Reshaping a nanobody against a Bradyrhizobium DUF6894 protein

The target was a DUF6894 domain-containing protein from Bradyrhizobium, possibly just one domain of it. The site lay where a helical surface carrying both charged and nonpolar side chains met neighbouring strands and a loop rich in aspartate.

The target sequence: MARYYFDTHNGKLVRDDVGIECDSFQSVRAQAAAGLADFARDIVPSAKWREMAIRVRDDQGKPVMQAILRFEIRQP

The starting nanobody: QVQLQESGGGLVQAGGSLRLSCAASGTSLSLYAVGWYRQAPGKERELVASITKEGGTNYADSVKGRFTISRDNAKNTVYLQMNSLKPEDTAVYYCAVARRWLLRGAEDVDYWGQGTQVTVSS

Structure prediction before any mutation:
Amino acid sequence: MARYYFDTHNGKLVRDDVGIECDSFQSVRAQAAAGLADFARDIVPSAKWREMAIRVRDDQGKPVMQAILRFEIRQP
Amino acid sequence: QVQLQESGGGLVQAGGSLRLSCAASGTSLSLYAVGWYRQAPGKERELVASITKEGGTNYADSVKGRFTISRDNAKNTVYLQMNSLKPEDTAVYYCAVARRWLLRGAEDVDYWGQGTQVTVSS
Repeated sequence: MARYYFDTHNGKLVRDDVGIECDSFQSVRAQAAAGLADFARDIVPSAKWREMAIRVRDDQGKPVMQAILRFEIRQP
Repeated sequence: QVQLQESGGGLVQAGGSLRLSCAASGTSLSLYAVGWYRQAPGKERELVASITKEGGTNYADSVKGRFTISRDNAKNTVYLQMNSLKPEDTAVYYCAVARRWLLRGAEDVDYWGQGTQVTVSS
């Protein structure tokens, strides 16, 4: 088990001061993916573009992963 | 309709242990972030422990190393194992669930249990 901190960007930066205990790096990936999926539920119908991200830090503050979701409507 | 039933509270001497259970009906708990909150007299409800649907956990600093949150998918139940109990742990404990990725504040909760009293005597 190790603690990881999940800073989120969904219109603004929200720093994670609490963290989540994860038992593997695969679990860290699952948390980041779940967070982005949760943000995607809130994309409004009029949006043409959105970028949402989760940046993961270890207990020493070092970045270890970044997950990014980009939504874009394009005309052919 | 989601319903939550807590059990396992009671009176225990300092240094003792209790295991709280939160059984859900009307849904699968695997679809929710689940948390345990507590409220002591004259204080606000505070998050004690939580588990995401992906199994990530967090704990309040005051309970780290003493409390463990876990789940049993076969029984649709989440547990709080409370060891090395102190008089300051005395409170009503509430099970809570949310459809969001994780629980943060009480305002994020979709459904609350009725609460179970835990009393730790000196």

Numbering ran sequentially along each chain, without an antibody scheme. Every structure and outcome here came from prediction, not measurement. Each step altered the incumbent, the best design up to that point.

We begin with p.Glu54Ser in the nanobody's CDR2, where the glutamate rested against the target's helical Ala30 and Ala34. Against the target, the variant was predicted to perform better, and it became the incumbent. Ser54 hydrogen-bonded to target Gln31, replacing the bond from binder Thr52, which now lay against target Ile20. Binder Lys53 gained a salt bridge to target Asp38, and framework Leu47 met target Val18. The benefit may have come from this wider resettling as much as from serine itself.

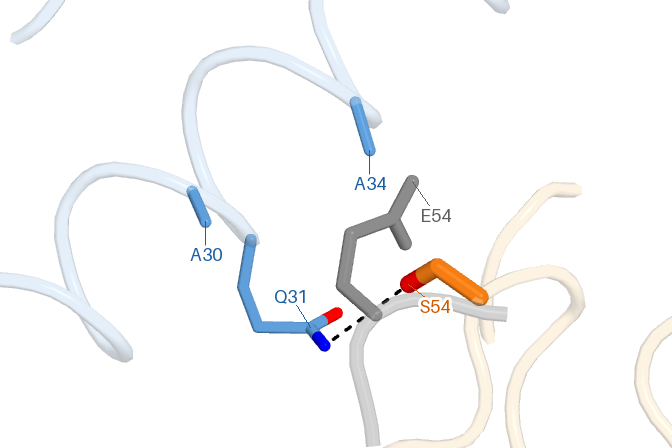
The p.Glu54Ser substitution, old side chain gray and new orange, with target Ala30, Gln31 and Ala34 in blue. Each close-up shows one of several predicted models, with close polar atoms joined by dashes; the text counts only contacts that most of the models share.

Next came p.Leu103Glu in CDR3, where the leucine only grazed target Asp16 and Val18. The substitution compromised predicted affinity and was dropped. No reliable pose emerged, but an added negative charge near the target's acidic loop was a plausible cause.

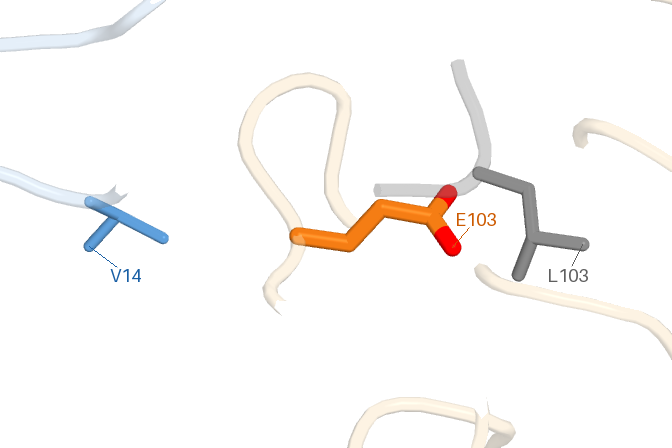
The p.Leu103Glu variant overlaid on the incumbent's pose, with target Val14.

Then came p.Trp101Phe. This CDR3 tryptophan lay against target Phe6, Thr8, Gln31, Ala34, Gly35, Asp38, Phe39 and Ile54. It hydrogen-bonded to Gln31's side chain and backbone, and through its own backbone to Asp38. Next to the incumbent, the variant was predicted to bind far worse, and its placement was uncertain. Phenylalanine probably filled too little of this pocket between helix and strands, and it lacked the indole's hydrogen-bond donor.

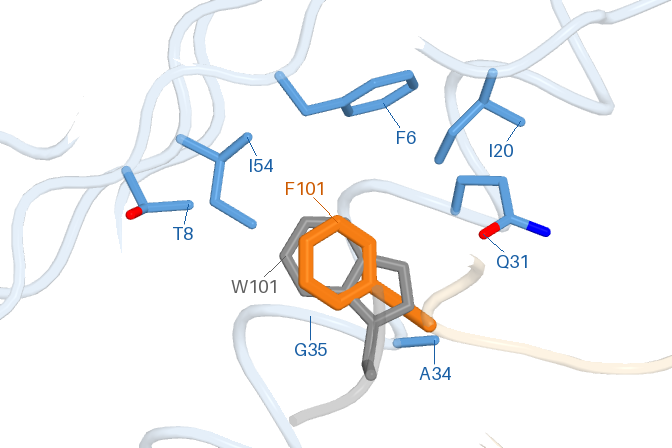
The p.Trp101Phe substitution with target Phe6, Gln31, Gly35 and Ile54.

The following step, p.Trp101Tyr, put a hydroxyl-bearing ring in the same pocket. Against the target, it performed far worse in the prediction, with no dependable pose. An aromatic ring with a donor was apparently not enough, suggesting that the indole's size and geometry mattered. Trp101 stayed.

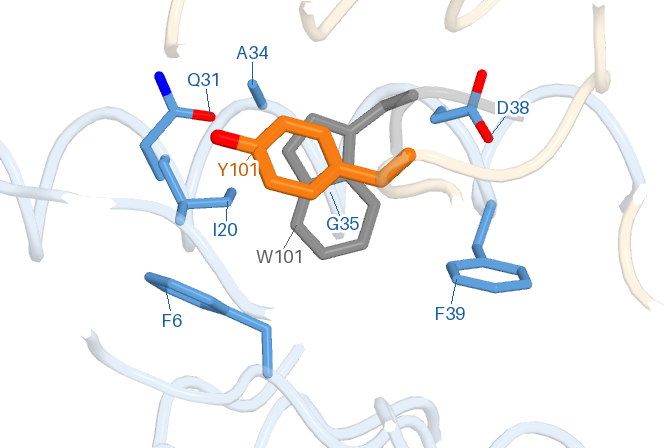
The p.Trp101Tyr variant overlaid on the incumbent's pose, with target Phe6, Gln31 and Asp38.

Back in CDR2, p.Ser50Phe replaced a serine that only brushed target Val18. The substitution reduced computed affinity and left the pose unresolved. The light contact may have concealed a space too narrow for a ring.

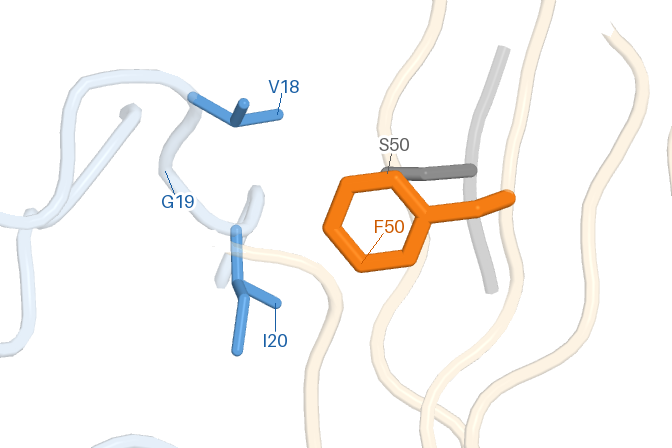
The p.Ser50Phe substitution with target Val18, Gly19 and Ile20.

With p.Ser50Arg, that serine beside target Val18 became long, flexible and positive. Next to the incumbent, the variant was expected to bind far worse, and it found no convincing placement. Crowding was again plausible, perhaps compounded by burying a charge against nonpolar residues.

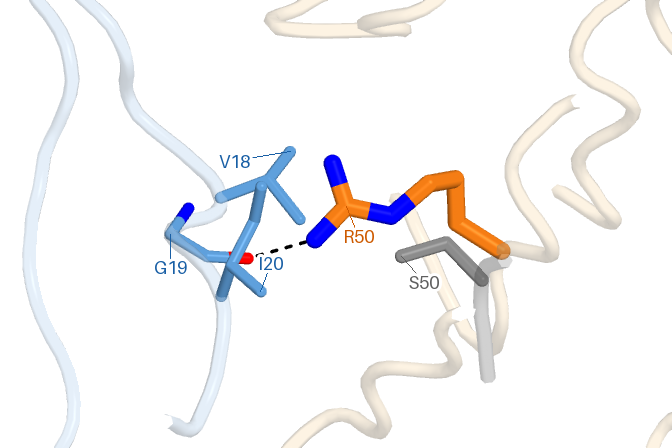
The p.Ser50Arg substitution with target Val18, Gly19 and Ile20.

The next step combined p.Thr52Val, p.Thr57Ser, p.Asn58Thr and p.Arg100Lys. Thr52 touched target Ile20, and Thr57 paired backbones with target Glu21. Asn58 lay against target Arg3, Val18 and Gly19, hydrogen-bonding to Arg3 and the Val18 backbone. Arg100 formed salt bridges with target Asp38 and Asp42 and leaned on Phe39. Against the target, the variant was predicted to perform far worse, without a trustworthy pose. These conservative substitutions may together have disturbed too much polar geometry, though none could be blamed individually.

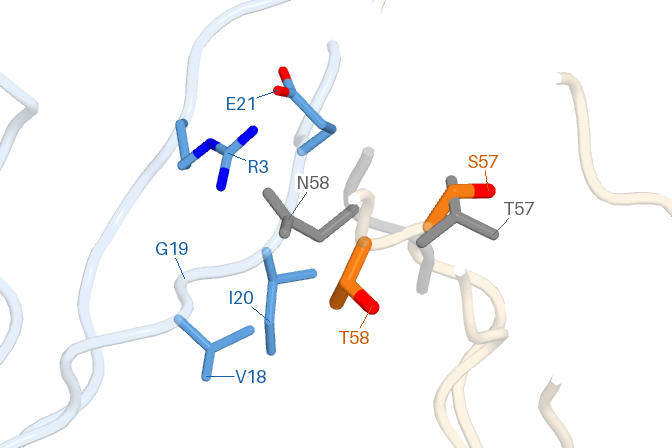
The p.Asn58Thr and p.Thr57Ser substitutions with target Arg3, Val18, Gly19 and Glu21.

Another set joined p.Ser50Tyr, p.Ser54Thr, p.Arg104Tyr and p.Gly105Glu. Ser50 and Gly105 skimmed target Val18, and Ser54 bonded to target Gln31. Arg104 hydrogen-bonded to target Thr8, lay along Val14 and Asp16, and paired backbones with Asp17. The substitutions sharply compromised predicted affinity, and no clear pose remained. Bulk at position 50 and new acid near the target's loop were both suspects, but their effects could not be separated.

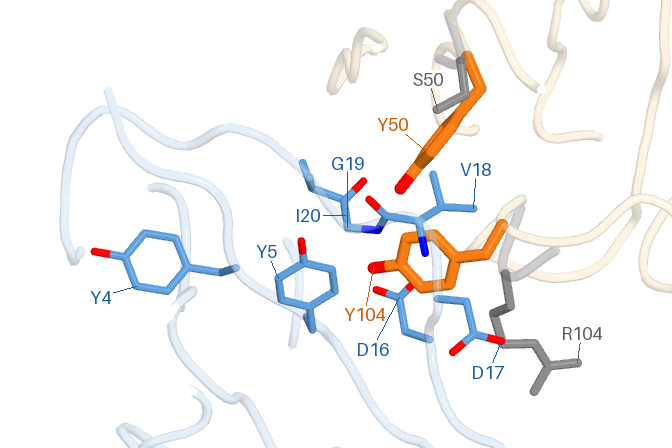
The p.Arg104Tyr and p.Ser50Tyr side chains overlaid on the incumbent's pose, with target Asp16, Asp17 and Val18.

Then p.Ser50Leu revisited the serine at the edge of target Val18. Next to the incumbent, the variant bound worse in the model, so serine stayed. Leucine only grazed target Val18 and Gly19. Binder Thr52 and Asn58 gained hydrogen bonds and Leu102 reached target Phe6, but the Lys53 bridge to target Asp38 and the Ser54 bond to target Gln31 disappeared. As with the other replacements here, added bulk seemed to displace the binder.

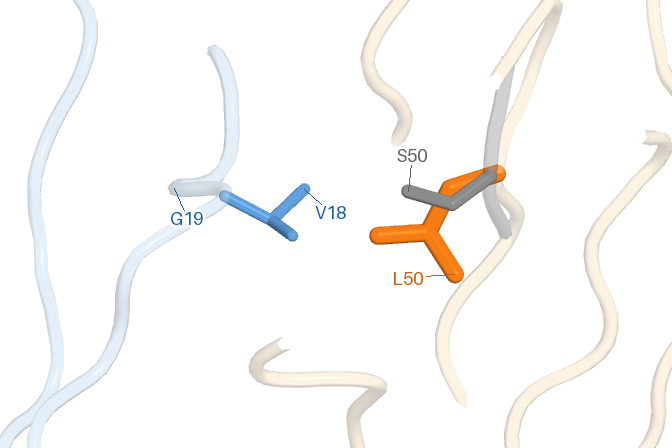
The p.Ser50Leu substitution with target Val18 and Gly19.

In CDR3, p.Leu102His replaced a leucine that rested on target Ile20. Against the target, the variant was predicted to perform far better, and it became the incumbent. Histidine kept Ile20, added contact with target Asp16, Val18 and Gly19, and hydrogen-bonded to Asp16. Its compact, polar ring likely suited a spot where nonpolar surface bordered a carboxylate, which leucine could not bond to.

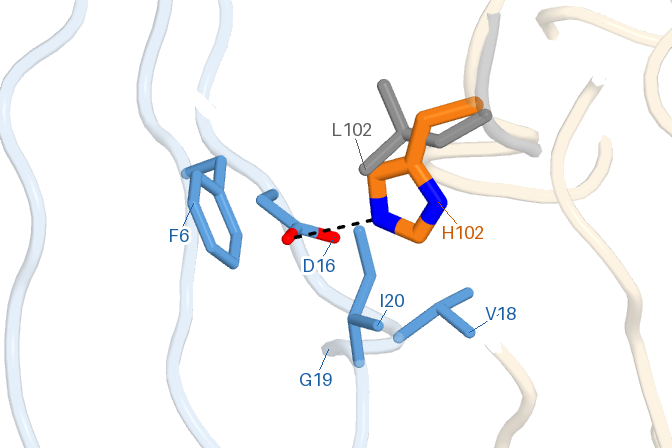
The p.Leu102His substitution with target Asp16, Val18, Gly19 and Ile20.

Next, p.Arg104Leu changed the arginine that bonded to target Thr8 and ran along Val14, Asp16 and Asp17. The substitution lowered predicted affinity and was set aside. Leucine kept the loop contacts, including the backbone bond, but lost Thr8. Binder Trp101 gained target Ile20, while Arg100 lost both salt bridges and its contact with target Phe39. The cost may therefore have arisen partly elsewhere in CDR3.

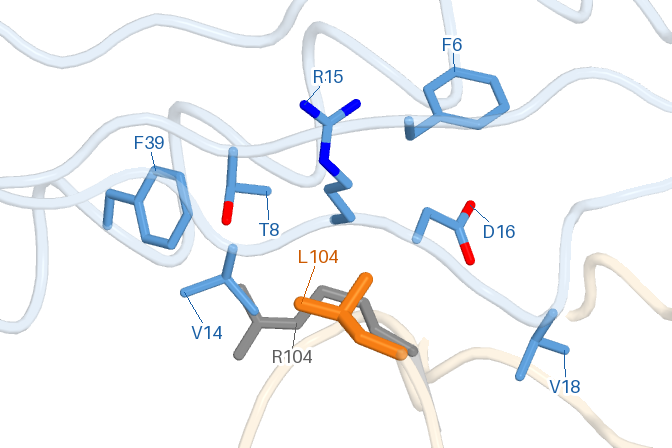
The p.Arg104Leu substitution with target Thr8, Val14 and Asp16.

Then p.Leu31Ile, p.Lys53His, p.Asn58Ser and p.Leu103Ala came together. Leu31, in CDR1, had no consistent contact, and Leu103 just reached target Val18. Lys53 bridged to target Asp38 near the like-charged Arg41, while Asn58 bonded to target Arg3 and Val18. Next to the incumbent, the variant was predicted to bind far worse, with its position undetermined. Losing the polar contacts of Lys53 or Asn58 could explain this, but neither was tested alone.

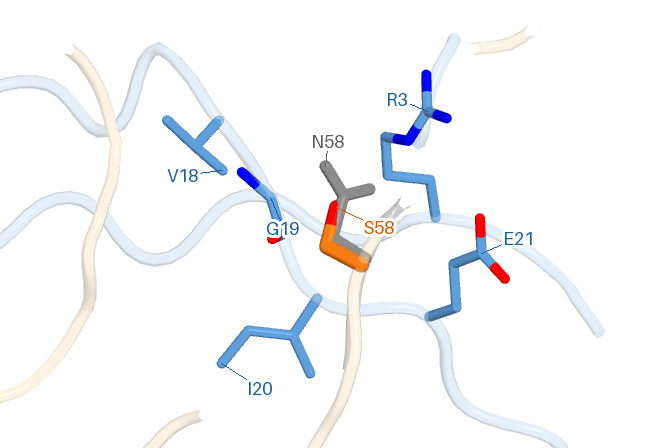
The p.Asn58Ser side chain overlaid on the incumbent's pose, with target Arg3, Val18 and Gly19.

With p.Tyr59Phe, a hydroxyl was removed from a CDR2 residue whose backbone bonded to target Arg3 and Glu21. Against the target, the variant performed about on par in the prediction, and the incumbent stood. Phe59 kept the Arg3 bond but not the one to Glu21. Working through its backbone, this position apparently had little need of the hydroxyl.

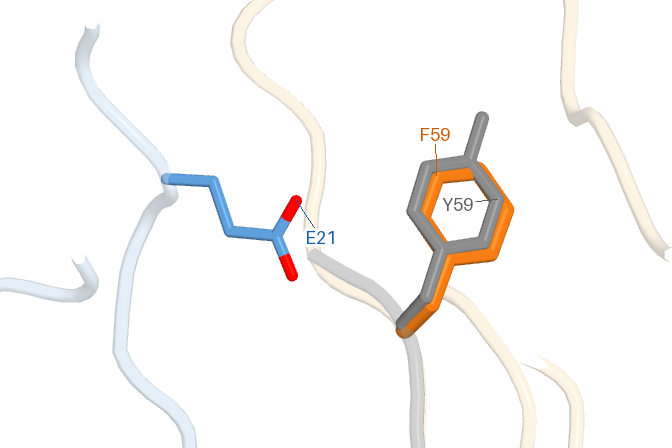
The p.Tyr59Phe substitution with target Glu21.

The next step grouped p.Asn58Leu, p.Tyr59Asp, p.Trp101Lys and p.His102Ser. Asn58 and Tyr59 held the region around target Arg3, Trp101 filled its pocket, and His102 bonded to target Asp16. The substitutions greatly compromised computed affinity, leaving no credible pose. Losing the tryptophan might have sufficed, judging by the earlier steps, although the others could have contributed.

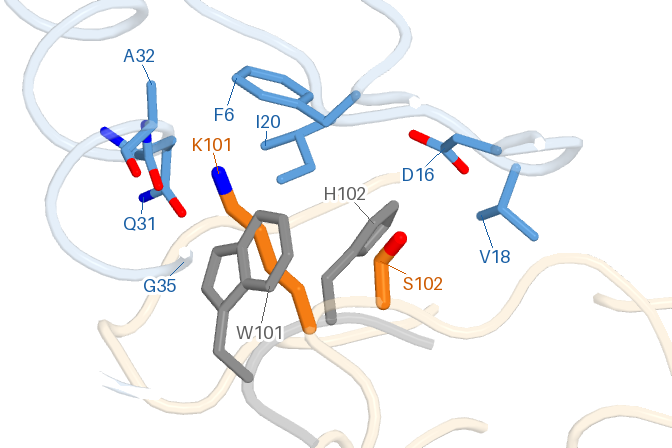
The p.Trp101Lys and p.His102Ser side chains overlaid on the incumbent's pose, with target Phe6, Asp16 and Gln31.

Another step grouped p.Ser54Glu, p.Tyr59Phe, p.Arg104Leu and p.Asp108Glu. Ser54 bonded to target Gln31, Tyr59 to Arg3 and Glu21, and Arg104 to Thr8 and Asp17, while CDR3's Asp108 had no regular partner. Next to the incumbent, the variant was predicted to bind better, and all four were carried forward. Glu54 only skimmed target Ala34, and Phe59 kept its Arg3 bond. Leu104 now rested on target Thr8 as well as Val14 and Asp16, Glu108 reached Val14, and binder Arg100 retained its salt bridges.

Individually, Leu104 had been predicted to hurt, Phe59 to make little difference, and replacing Glu54 to help. Closer packing around target Val14 might have changed the balance, but Glu108 was never introduced alone, so the credit belonged to the combination.

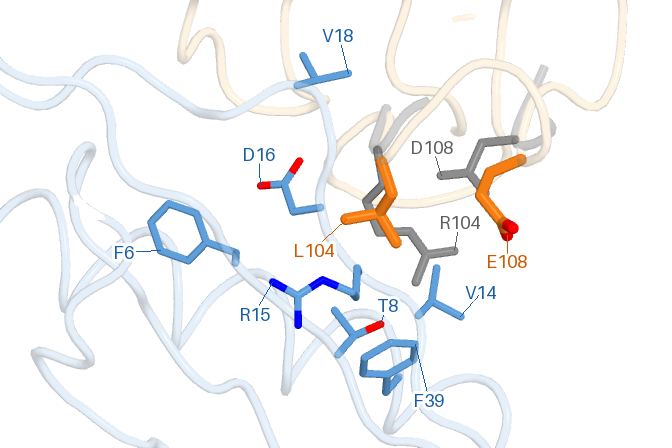
The p.Arg104Leu and p.Asp108Glu substitutions with target Thr8, Val14 and Asp16.

Then came p.Asn58Leu, p.Arg100Pro, p.Trp101Val and p.Leu104Ile. These replaced, in order, the partners of target Arg3, of Asp38 and Asp42, of the pocket by Phe6, and of Thr8 and Val14. Against the target, the variant was predicted to perform far worse and could not be placed reliably. It removed the arginine's charge and the tryptophan's bulk together, and proline may also have distorted CDR3, so no single cause could be assigned.

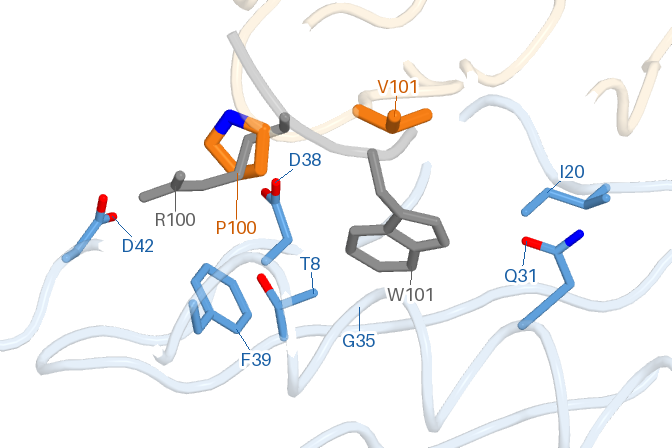
The p.Trp101Val and p.Arg100Pro side chains overlaid on the incumbent's pose, with target Gln31, Asp38 and Asp42.

Next, p.His102Tyr replaced the histidine that bonded to target Asp16 and lay across Val18, Gly19 and Ile20. The substitution severely compromised predicted affinity, and the pose became doubtful. Since this spot had accepted leucine and favored histidine, tyrosine was probably too long to fit and make the same bond.

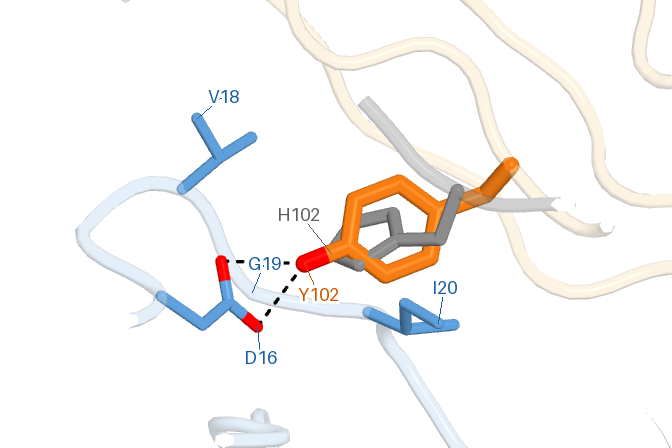
The p.His102Tyr substitution with target Asp16, Val18, Gly19 and Ile20.

With p.Gly105Tyr, a ring replaced a CDR3 glycine in faint contact with target Asp17 and Val18. Next to the incumbent, the variant was expected to bind far worse, with no settled placement. The ring may have crowded the target's loop, or CDR3 may have needed glycine's backbone freedom.

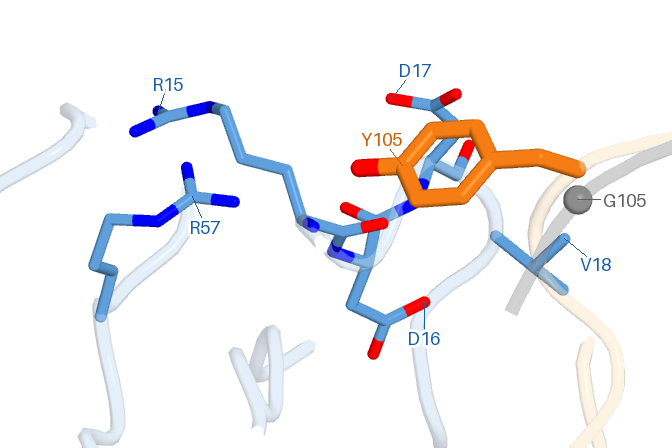
The p.Gly105Tyr variant overlaid on the incumbent's pose, with target Asp16, Asp17 and Val18.

The substitution p.Glu108Phe changed the glutamate resting on target Val14. Against the target, the variant performed worse in the model and was not kept. Phenylalanine still touched Val14, and binder Glu54 settled onto target Ala34, but binder Leu104 lost target Thr8 and Val14. The ring seemed to compete with Leu104 for the same surface.

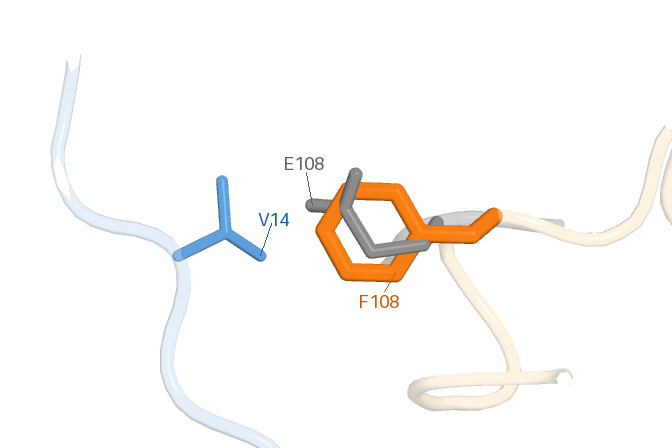
The p.Glu108Phe substitution with target Val14.

The best design overall carried p.Tyr59Phe, p.Leu102His, p.Arg104Leu and p.Asp108Glu, with position 54 back at glutamate. It had a confidently modelled interface and was predicted to bind far better than the start.

Its sequence: QVQLQESGGGLVQAGGSLRLSCAASGTSLSLYAVGWYRQAPGKERELVASITKEGGTNFADSVKGRFTISRDNAKNTVYLQMNSLKPEDTAVYYCAVARRWHLLGAEEVDYWGQGTQVTVSS

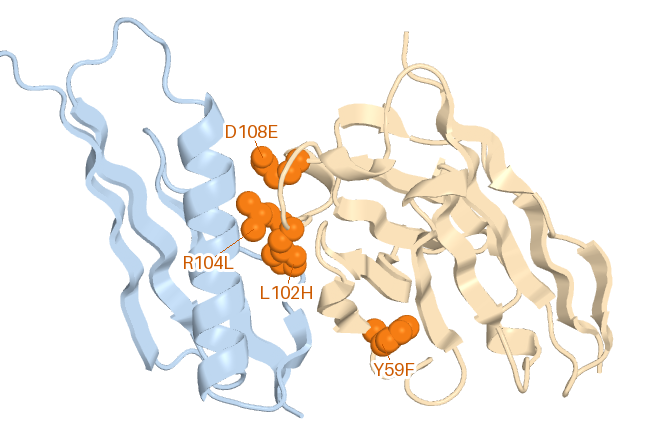
The final complex, target pale blue and binder pale orange, with side chains that differ from the start as orange spheres.

So what did this target want? The predictions favored a CDR3 with tryptophan at 101 filling the pocket between helix and strands, and histidine at 102 joining nonpolar packing to a bond with target Asp16. Arg100 met the acidic pair on the target's helix, and Leu104 with Glu108 covered target Val14, although that leucine was favored only in combination. In CDR2, Lys53 paired with target Asp38, while Asn58 and the backbones at 57 and 59 held the region around target Arg3 and Glu21, aided by salt bridges from framework Asp61 and Lys64. The roles of Lys53, Asn58 and Arg100 rested on modelled contacts and grouped substitutions only.

The predictions argued against other aromatics at binder position 101, tyrosine at 102, glutamate at 103 and phenylalanine at 108. They favored keeping Ser50 and Gly105 small, since a light contact near target Val18 did not appear to mean room for a larger side chain.